The target is a DUF4156 domain-containing protein from Roseobacteraceae.

Target sequence: MKLAVAGVVALGVLAGCTDSQNRIAFDGQYFRTKVSKVDKQRHVFTVRIRDVARSLDGAREAGRHAGVSYCVENYGSSKITWAVGPDTPPEELQIVDNTLVFQGVCPQL

Starting antibody Fv, numbered sequentially along each chain: VH: QVQLVQSGAEVKKPGASVKVSCKASGYTFTSYSIQWVRQAPGQGLEWMGEIDPEEGETEYTENFKDRVTMTRDTSTSTVYMELSSLRSEDTAVYYCARWYLSKYGSSILDVWGQGTLVTVSS VL: DIQMTQSPSSLSASVGDRVTITCGASENIRSELNWYQQKPGKAPKLLIYGADKLADGVPSRFSGSGSGTDFTLTISSLQPEDFATYYCQNGRKLPVTFGQGTKVEIK

Structure prediction before any mutation:
């Protein structure tokens, strides 16, 4: 059984078999993501995906998953309008210091 | 100016260990992983593994996982590759290189260290 | 892992010759294929990225083509400074994989 640990915290390695089962791989890689609301508008958000050089396809899907999770949790819907998102062509993506940034809008009911 | 500067050449006996340093400058050290690639005389490029300097996470090829250890020191922007239980076939030039996602979506080794010759002989 | 296979392993050519080197990938990598040039005693240098984009400072006699699994590096008119070893490299995702290299020698 693969019990690989790719966690951020070194001490989690000792319990790491269970911690590695909590992470979702995208294109065989693990990515750290952060979702933030834009100003005071909870339905407008950004997603930051670090370590994108591991796999751009993986990074795109990690960002899609993070944005969908955010909108489902807060608005009960996965229909997102992306300004810059997982299907944006590579030359139009926003990448600074190996970090990809998406911006999207959750659906409002 | 992005640079990777490696430690100098080493001569070792079989069974010893070697630790090669790679000092980064000119960029945010913790944002990009460092790949280690070796090249035996007259041979091609062989990927050994990588280190993510932010958290110190590593990944090694099967051929090296039992003998290689990669570490970093964020205060000096330096990564290290240590290879133990050296054999004569480990004689090679060892390179560090930065892993970078290009504008068109292809990931490249955009900056290379100058290489470190490690000679293993009796 | 994505395996890279180069052909030929070596070739001999004269200044002014047109040189073609091929690289095959074990799975579809779209256009995410890179080429490096390595001269003796030096680190590899990026030559072409994304199959056909010239790196900064690379002369226009170098060109790349291909997509999917089949890629080609062409030197339209070989110069003395082009005698080197050329490597293709999978740029689609980790782990890093290289072709075995093609040594271009003086005839």
């Amino acid at each position: 059984m693969k019990l690989a640990v790719a966690g951020v915290v070194a001490l989690g390695v000792l319990a790491g078999c269970t911690d590695s089962q909590n992470r979702i791989a995208f294109d065989g890689q693990y990515f750290r993501t952060k979702v933030s609301k834009v100003d005071k508008q909870r339905h407008v958000f950004t997603v930051r995906i670090r370590d994108v050089a591991r796999s751009l396809d993986g990074a795109r899907e990690a960002g899609r998953h993070a944005g969908v999770s955010y909108c489902v949790e807060n608005y009960g819907s996965s229909k997102i309008t992306w300004a810059v998102g997982p299907d944006t062509p590579p030359e139009e993506l926003q990448i600074v210091d190996n970090t990809l940034v998406f911006q999207g809008v959750c659906p409002q009911l | 100016q992005v640079q990777l500067v490696q430690s100098g050449a080493e001569v070792k006996k079989p069974g010893a260990s070697v630790k090669v340093s790679c000092k980064a400058s000119g960029y945010t050290f913790t944002s990009y992983s460092i790949q280690w690639v070796r090249q035996a005389p007259g041979q091609g490029l062989e990927w050994m593994g990588e280190i993510d300097p932010e958290e110190g996470e590593t990944e090694y090829t099967e051929n090296f996982k039992d003998r290689v250890t990669m570490t970093r020191d964020t205060s000096t922007s330096t990564v290290y590759m240590e290879l133990s239980s050296l054999r004569s076939e480990d004689t090679a030039v060892y390179y560090c290189a930065r892993w970078y996602l290009s504008k068109y979506g292809s990931s490249i080794l955009d900056v290379w260290g100058q290489g470190t010759l490690v000679t293993v002989s009796s | 892992d994505i395996q890279m296979t180069q052909s030929p392993s070596s070739l001999s050519a004269s200044v002014g010759d047109r040189v073609t080197i091929t690289c095959g990938a074990s799975e579809n990598i779209r256009s995410e294929l890179n080429w490096y040039q390595q001269k003796p005693g030096k680190a590899p240098k990026l030559l072409i990225y994304g199959a056909d984009k010239l790196a900064d400072g690379v002369p226009s006699r170098f060109s790349g083509s291909g997509s999917g699994t089949d890629f080609t590096l062409t030197i339209s008119s070989l110069q003395p400074e082009d005698f080197a070893t050329y490597y293709c490299q999978n740029g689609r995702k980790l782990p890093v994989t290289f072709g075995q290299g093609t040594k271009v020698e003086i005839k």

Every structure and binding outcome here comes from prediction, and nothing has been measured.

## Candidate 1: heavy 55, light 92

What happens when the starting design takes heavy Glu55Leu / light Arg92Gln?

The modelled interaction gets stronger. In CDR-H2, Leu55 still rests against target Arg32 but gives up the glutamate's salt bridge. In CDR-L3, Gln92 replaces the arginine's salt bridges to target Asp27 and Asp57 with hydrogen bonds. Losing charge pairs can be affordable, since burying a charge means stripping away its water, but these contacts alone do not explain the gain. Both swaps enter the baseline, the best design so far.

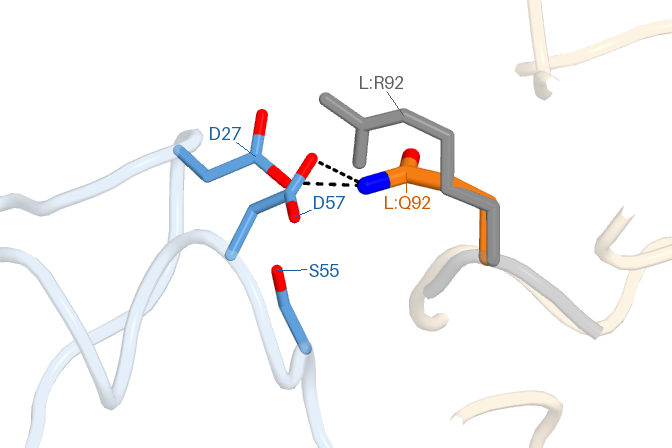
Light Arg92Gln beside target Asp27, Ser55 and Asp57, with the old side chain gray, the new one orange and target residues blue. Dashes in these pictures mark polar contacts in a single prediction; the discussion ignores those that don't recur across predictions.

## Candidate 2: heavy 107, light 92

How does heavy Ser107Asn / light Gln92Lys fare?

Predicted affinity is far lower, and the complex cannot be modelled reliably. In the baseline, Ser107 of CDR-H3 hydrogen-bonds to the backbone of target Ala53, in a helix, while light Gln92 reaches the two aspartates. A larger asparagine may not fit against that helix, though the swaps cannot be judged separately here. Neither is kept.

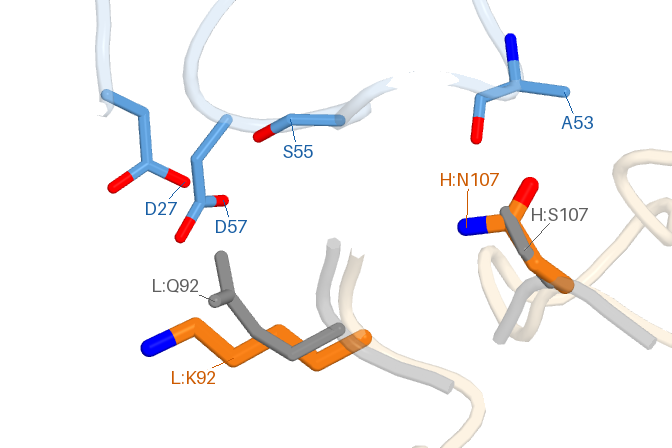
Light Gln92Lys and heavy Ser107Asn, with target Asp27, Ala53, Ser55 and Asp57.

## Candidate 3: heavy 31, light 92 and 93

What comes of heavy Ser31Ala / light Gln92Lys / light Lys93Arg?

This time the modelled interaction strengthens. Lys92 restores salt bridges to target Asp27 and Asp57. Arg93, like the lysine before it, lies against target Asp27 and Ser55 and pairs with the aspartate's charge. In CDR-H1, Ala31 keeps the contact with target Asp97 and the backbone hydrogen bond to Asn98, neither of which needs a hydroxyl, and heavy Thr28 now also nestles against Asp97.

All three swaps join the baseline, sharing the credit. Since Lys92 is accommodated here, Ser107Asn becomes the likelier culprit in candidate 2.

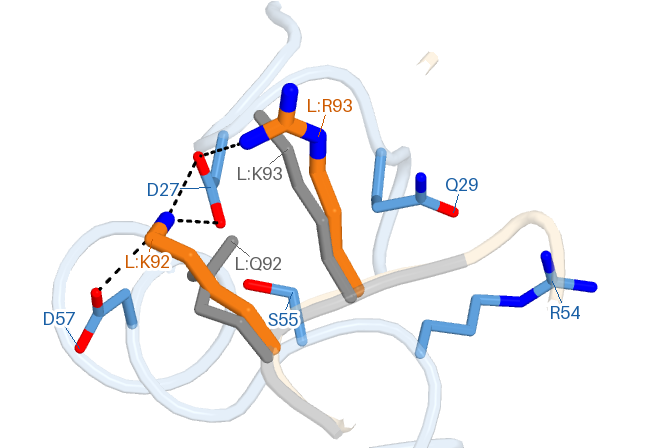
Light Gln92Lys and Lys93Arg, with target Asp27, Gln29, Arg54, Ser55 and Asp57.

## Candidate 4: heavy 57

Does heavy Glu57Phe make a difference?

Predicted affinity stays about the same. Neither side chain at this CDR-H2 position makes lasting contact with the target, which probably explains why so sharp a change in chemistry matters so little. The baseline keeps Glu57.

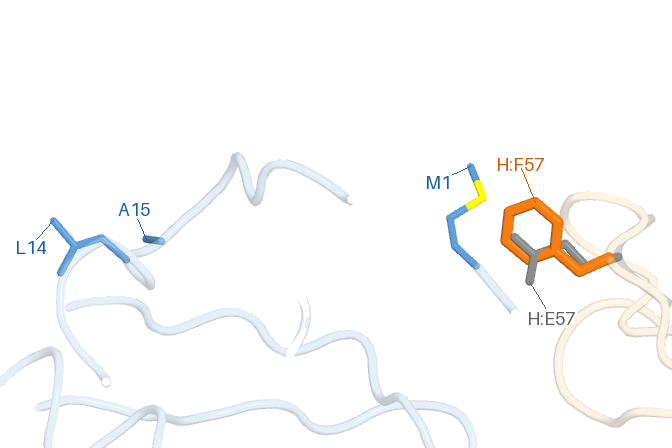
Heavy Glu57Phe, shown with target Met1, Leu14 and Ala15.

## Candidate 5: heavy 52 and 105

What does heavy Asp52Tyr / Gly105Val do?

The modelled interaction gets weaker. Heavy Asp52 forms a salt bridge with target Arg32, despite sitting near the like-charged Asp51. Tyrosine gives up that bridge, leaning instead on target Asp51 and Arg54 and hydrogen-bonding to the latter. In CDR-H3, Val105 loses the glycine's faint contact with target Leu56 and Pro90, while heavy Tyr104 settles against Pro90 and Ile95. The new contacts apparently do not repay the lost charge pair or the altered loop, and both swaps are dropped.

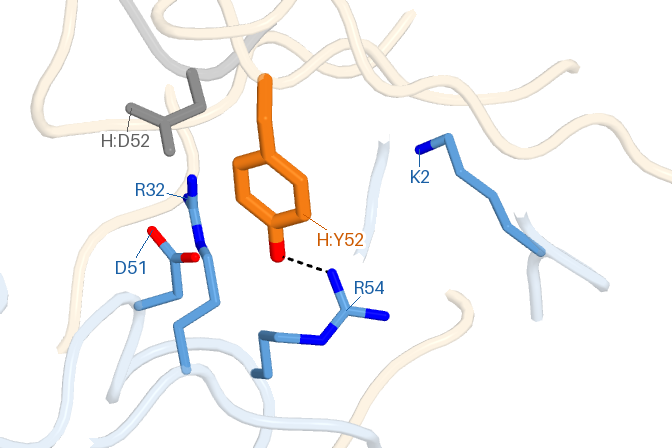
Heavy Asp52Tyr, with target Lys2, Arg32, Asp51 and Arg54.

## Candidate 6: heavy 55

What if heavy Leu55Glu restores the starting residue?

The modelled interaction is essentially unchanged. Glu55 regains its salt bridge to target Arg32, but neighbouring heavy Glu54 loses its own, so the arginine seems merely to change partners. This hints that the light-chain swap mattered more in candidate 1, although the background has since changed. Leu55 stays.

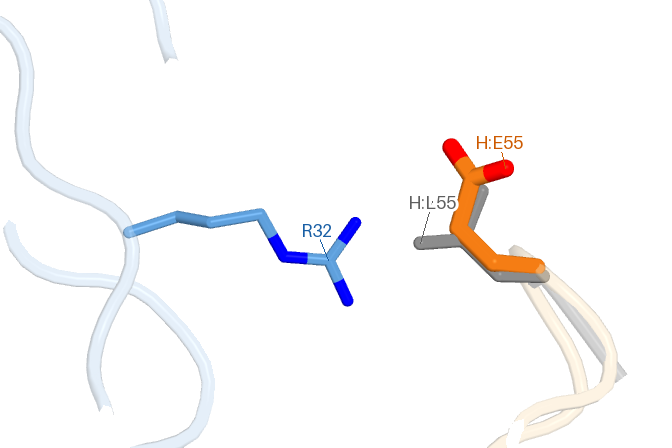
Heavy Leu55Glu next to target Arg32.

## Candidate 7: heavy 31, 59 and 107

Where does heavy Ala31Asp / Glu59Ile / Ser107Gly lead?

Predicted affinity falls steeply, and no dependable binding arrangement emerges. Judging from the baseline, Asp31 would put a negative charge against target Asp97, and Gly107 would remove the hydroxyl that can bond to the target's Ala53 backbone. Heavy Glu59 has no persistent contact to lose. The first two swaps are thus the more plausible causes, but none is isolated and none is kept.

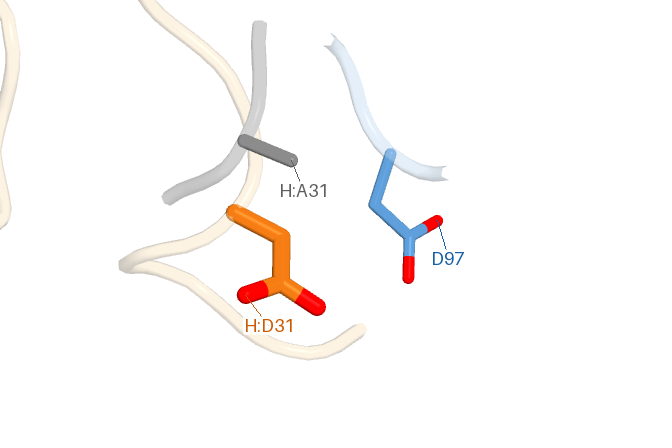
Heavy Ala31Asp beside target Asp97.

## Candidate 8: heavy 32

How does the design respond to heavy Tyr32Arg?

Predicted affinity is lower. The CDR-H1 tyrosine lies against the target loop carrying Asp97 and Asn98. Arginine might seem a natural partner for an aspartate, yet it makes no stable contact, and the antibody shifts. Heavy Thr28 lets go of Asp97, and heavy Ala31 loses its bond to Asn98. Heavy Glu57 gains a salt bridge to target Arg32, but heavy Glu50 moves near the like-charged target Asp51. The ring probably holds CDR-H1 in place, and it stays in the baseline.

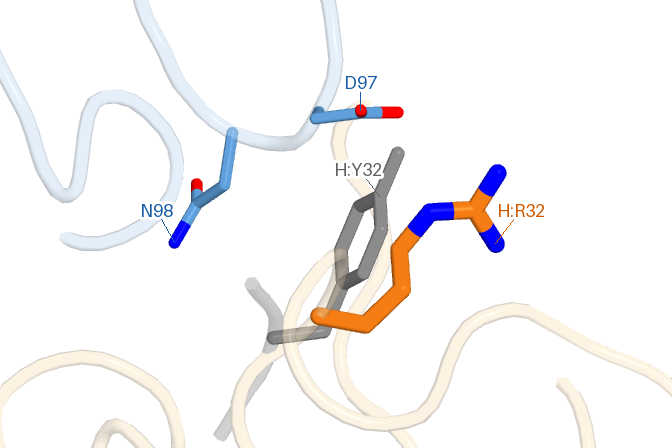
Heavy Tyr32Arg, with target Asp97 and Asn98.

## Candidate 9: heavy 54, 101 and 105

What is the effect of heavy Glu54Tyr / Leu101Tyr / Gly105Trp?

The modelled interaction is much weaker, with no trustworthy placement of the antibody. In the baseline, Glu54 pairs with target Arg32 and Arg50, both on strands, and Leu101 fills a hydrophobic patch formed by target Val52, Ala53, Leu56 and Ile95. The swaps remove that charge and add large rings to CDR-H3, including where Gly105 skims target Leu56 and Pro90. Lost attraction, crowding or both could be responsible. The baseline stands.

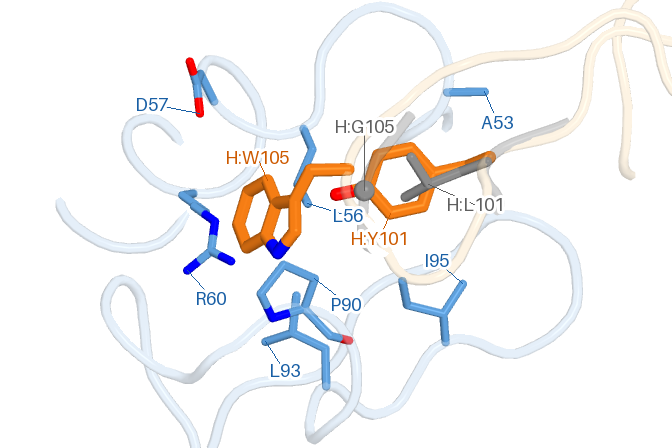
Heavy Leu101Tyr and Gly105Trp laid onto the baseline's pose, with target Ala53, Leu56, Asp57, Arg60, Pro90, Leu93 and Ile95.

## Candidate 10: heavy 101, light 30

What follows from heavy Leu101Pro / light Arg30Lys?

Predicted affinity holds roughly level. Pro101 still covers target Val52, Ala53 and Ile95, exchanging Leu56 for Asn98. In CDR-L1, Lys30 preserves the salt bridge to target Asp57. Each swap appears to retain the chemistry that counts, compact and nonpolar at one site and positive at the other. Neither is carried forward.

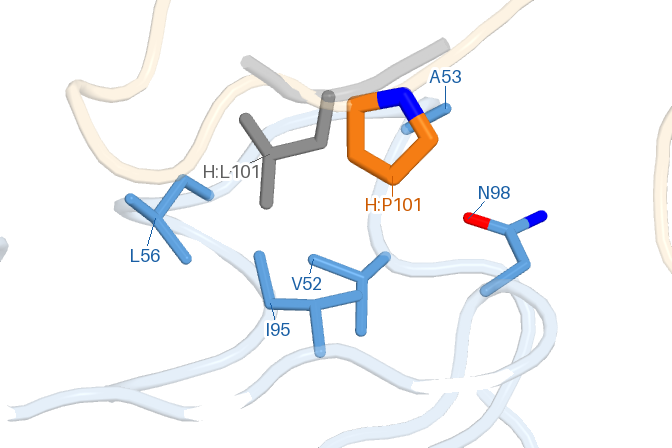
Heavy Leu101Pro, with target Val52, Ala53, Leu56, Ile95 and Asn98.

## Candidate 11: light 32

What does light Glu32Tyr bring?

Predicted affinity is higher. The CDR-L1 glutamate sits near target Asp57, where two negative charges would repel, whereas tyrosine offers Asp57 a hydrogen bond. Light Arg30 also closes in on Asp57, light Lys92 gains a backbone hydrogen bond with target Ser55, and heavy Tyr104 meets target Glu91. This lone swap earns the credit, probably by turning repulsion into attraction, and it enters the baseline.

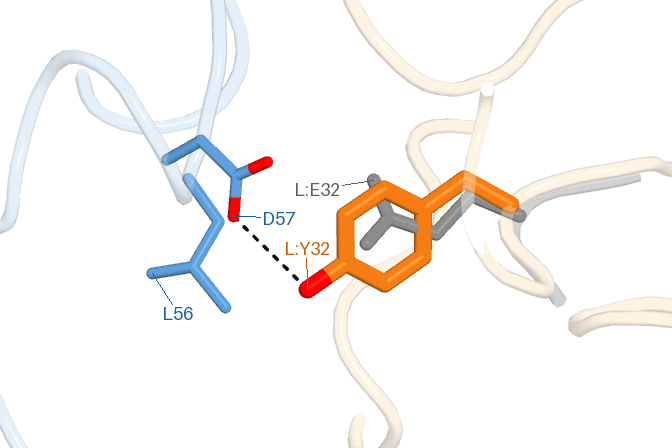
Light Glu32Tyr beside target Leu56 and Asp57.

## Candidate 12: heavy 32 and 99

How does heavy Tyr32Val / Trp99Tyr compare?

The modelled interaction weakens. Val32 no longer reaches target Asp97 and Asn98, and heavy Thr28 and Ala31 lose their links to that loop, as in candidate 8. In CDR-H3, Tyr99 still touches target Ala53 but lacks the tryptophan's hydrogen bond to its backbone. Heavy Glu57 also approaches the like-charged target Asp51. The recurring CDR-H1 losses point toward Tyr32Val, without proving it. Both swaps are discarded.

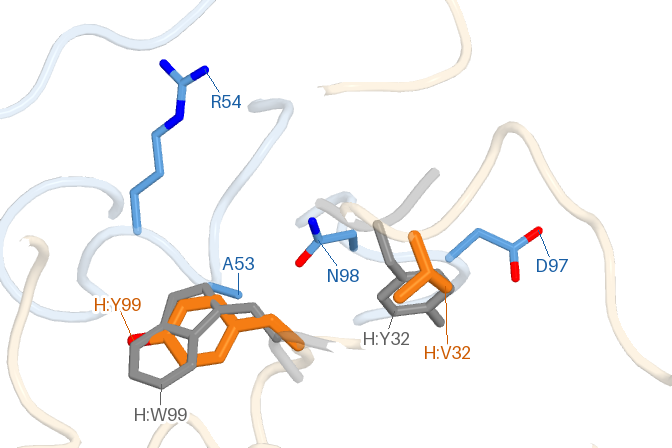
Heavy Trp99Tyr and Tyr32Val, with target Ala53, Arg54, Asp97 and Asn98.

## Candidate 13: heavy 31 and 55, light 94

What happens with heavy Ala31Thr / heavy Leu55Thr / light Leu94Phe?

Predicted affinity drops, although each new residue keeps its predecessor's contacts. Thr31 holds target Asp97 and Asn98, Thr55 grazes target Arg32, and Phe94 lies against target Arg54 while retaining backbone hydrogen bonds with Gln29 and Arg54. Elsewhere, heavy Thr28 leaves target Asp97 and heavy Lys103 leaves Glu91, though heavy Glu59 gains a salt bridge to Arg54. Extra bulk at heavy 31 or light 94 may nudge the fit, but the cause is unclear. The baseline is retained.

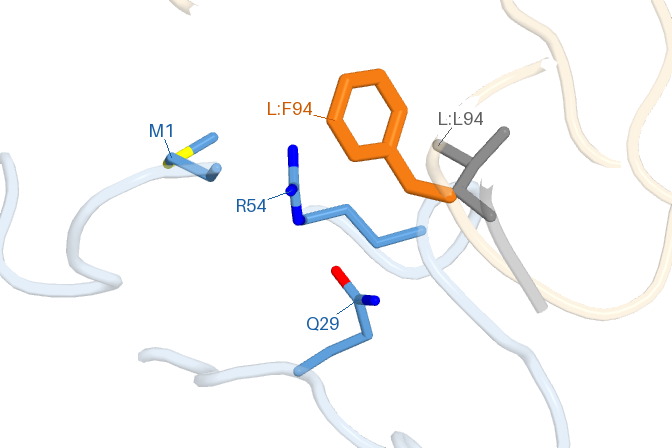
Light Leu94Phe, with target Met1, Gln29 and Arg54.

## Candidate 14: heavy 99 and 100, light 31

Does heavy Trp99Leu / heavy Tyr100Lys / light Ser31Thr change the prediction?

The modelled interaction is about as strong as before. Leu99 stays against target Ala53 without the hydrogen bond, Lys100 only brushes Ala53 as the tyrosine did, and light 31 remains out of regular contact. The tryptophan's bond thus looks dispensable, adding to the suspicion of Tyr32Val in candidate 12. None of these swaps is adopted.

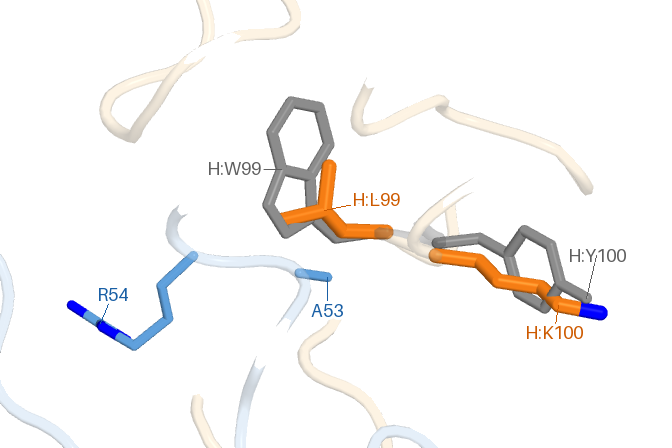
Heavy Trp99Leu and Tyr100Lys, with target Ala53 and Arg54.

## Candidate 15: heavy 100, 103 and 105

What results from heavy Tyr100Ala / Lys103Tyr / Gly105Glu?

Predicted affinity is much lower. Ala100 keeps a marginal contact with target Ala53, but Tyr103 loses the lysine's contact with target Glu91, and Glu105 brings a negative charge near that same helix residue. Heavy Tyr104 moves from Glu91 to target Pro90 and Ile95, and light Tyr32 takes over from Arg30 in pressing against target Asp57. Replacing a nearby positive charge with a negative one plausibly repels Glu91, though the swaps are not separated. All are rejected.

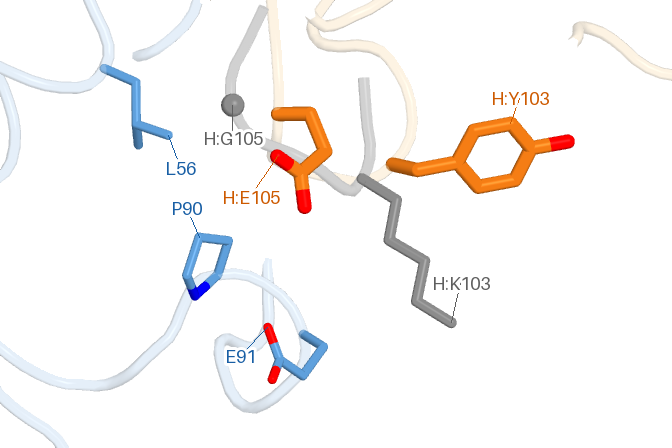
Heavy Gly105Glu and Lys103Tyr, with target Leu56, Pro90 and Glu91.

## What this target wants

The best design is candidate 11, whose predicted affinity is far higher than the start's and whose interface is modelled with confidence. It carries heavy Ser31Ala / Glu55Leu and light Glu32Tyr / Arg92Lys / Lys93Arg.

Final sequence: VH: QVQLVQSGAEVKKPGASVKVSCKASGYTFTAYSIQWVRQAPGQGLEWMGEIDPELGETEYTENFKDRVTMTRDTSTSTVYMELSSLRSEDTAVYYCARWYLSKYGSSILDVWGQGTLVTVSS VL: DIQMTQSPSSLSASVGDRVTITCGASENIRSYLNWYQQKPGKAPKLLIYGADKLADGVPSRFSGSGSGTDFTLTISSLQPEDFATYYCQNGKRLPVTFGQGTKVEIK

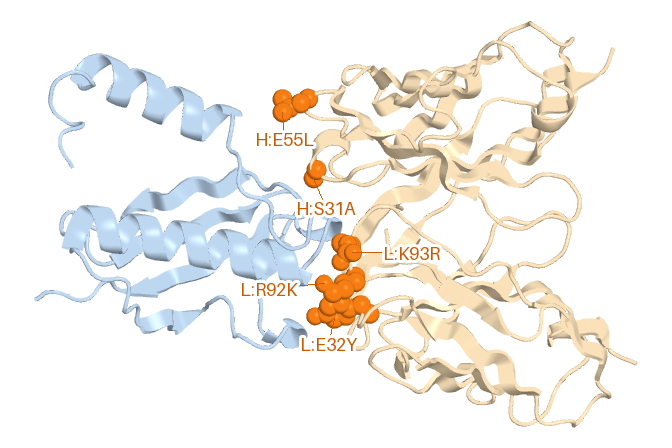
The final complex, with the target pale blue, the binder pale orange and side chains that differ from the start as orange spheres.

Around target Asp27 and Asp57, the predictions favor positive or hydrogen-bonding side chains: arginine or lysine at light 30, tyrosine at light 32, lysine at light 92 and arginine at light 93. Light Leu94 adds backbone bonds with target Gln29 and Arg54. Facing target Arg32, Arg50 and Arg54, the favored design has acidic residues at heavy 50, 52 and 54, while heavy 55 and 57 tolerate change.

At the target's Asp97 and Asn98 loop, the predictions favor heavy Thr28, a small uncharged residue at heavy 31 and tyrosine at heavy 32. Around target Ala53, they favor compact nonpolar side chains at heavy 101 and serine at heavy 107, with latitude at heavy 99 and 100. Heavy Lys103 and Tyr104 cover target Glu91, with glycine at heavy 105. Every replacement of heavy 105 or 107 lowers predicted affinity, though always alongside other swaps.

The models argue against placing acids beside target Asp57, and less directly beside Glu91 or Asp97. They also disfavor removing the heavy Tyr32 ring and, more tentatively, adding bulk where CDR-H3 meets the target.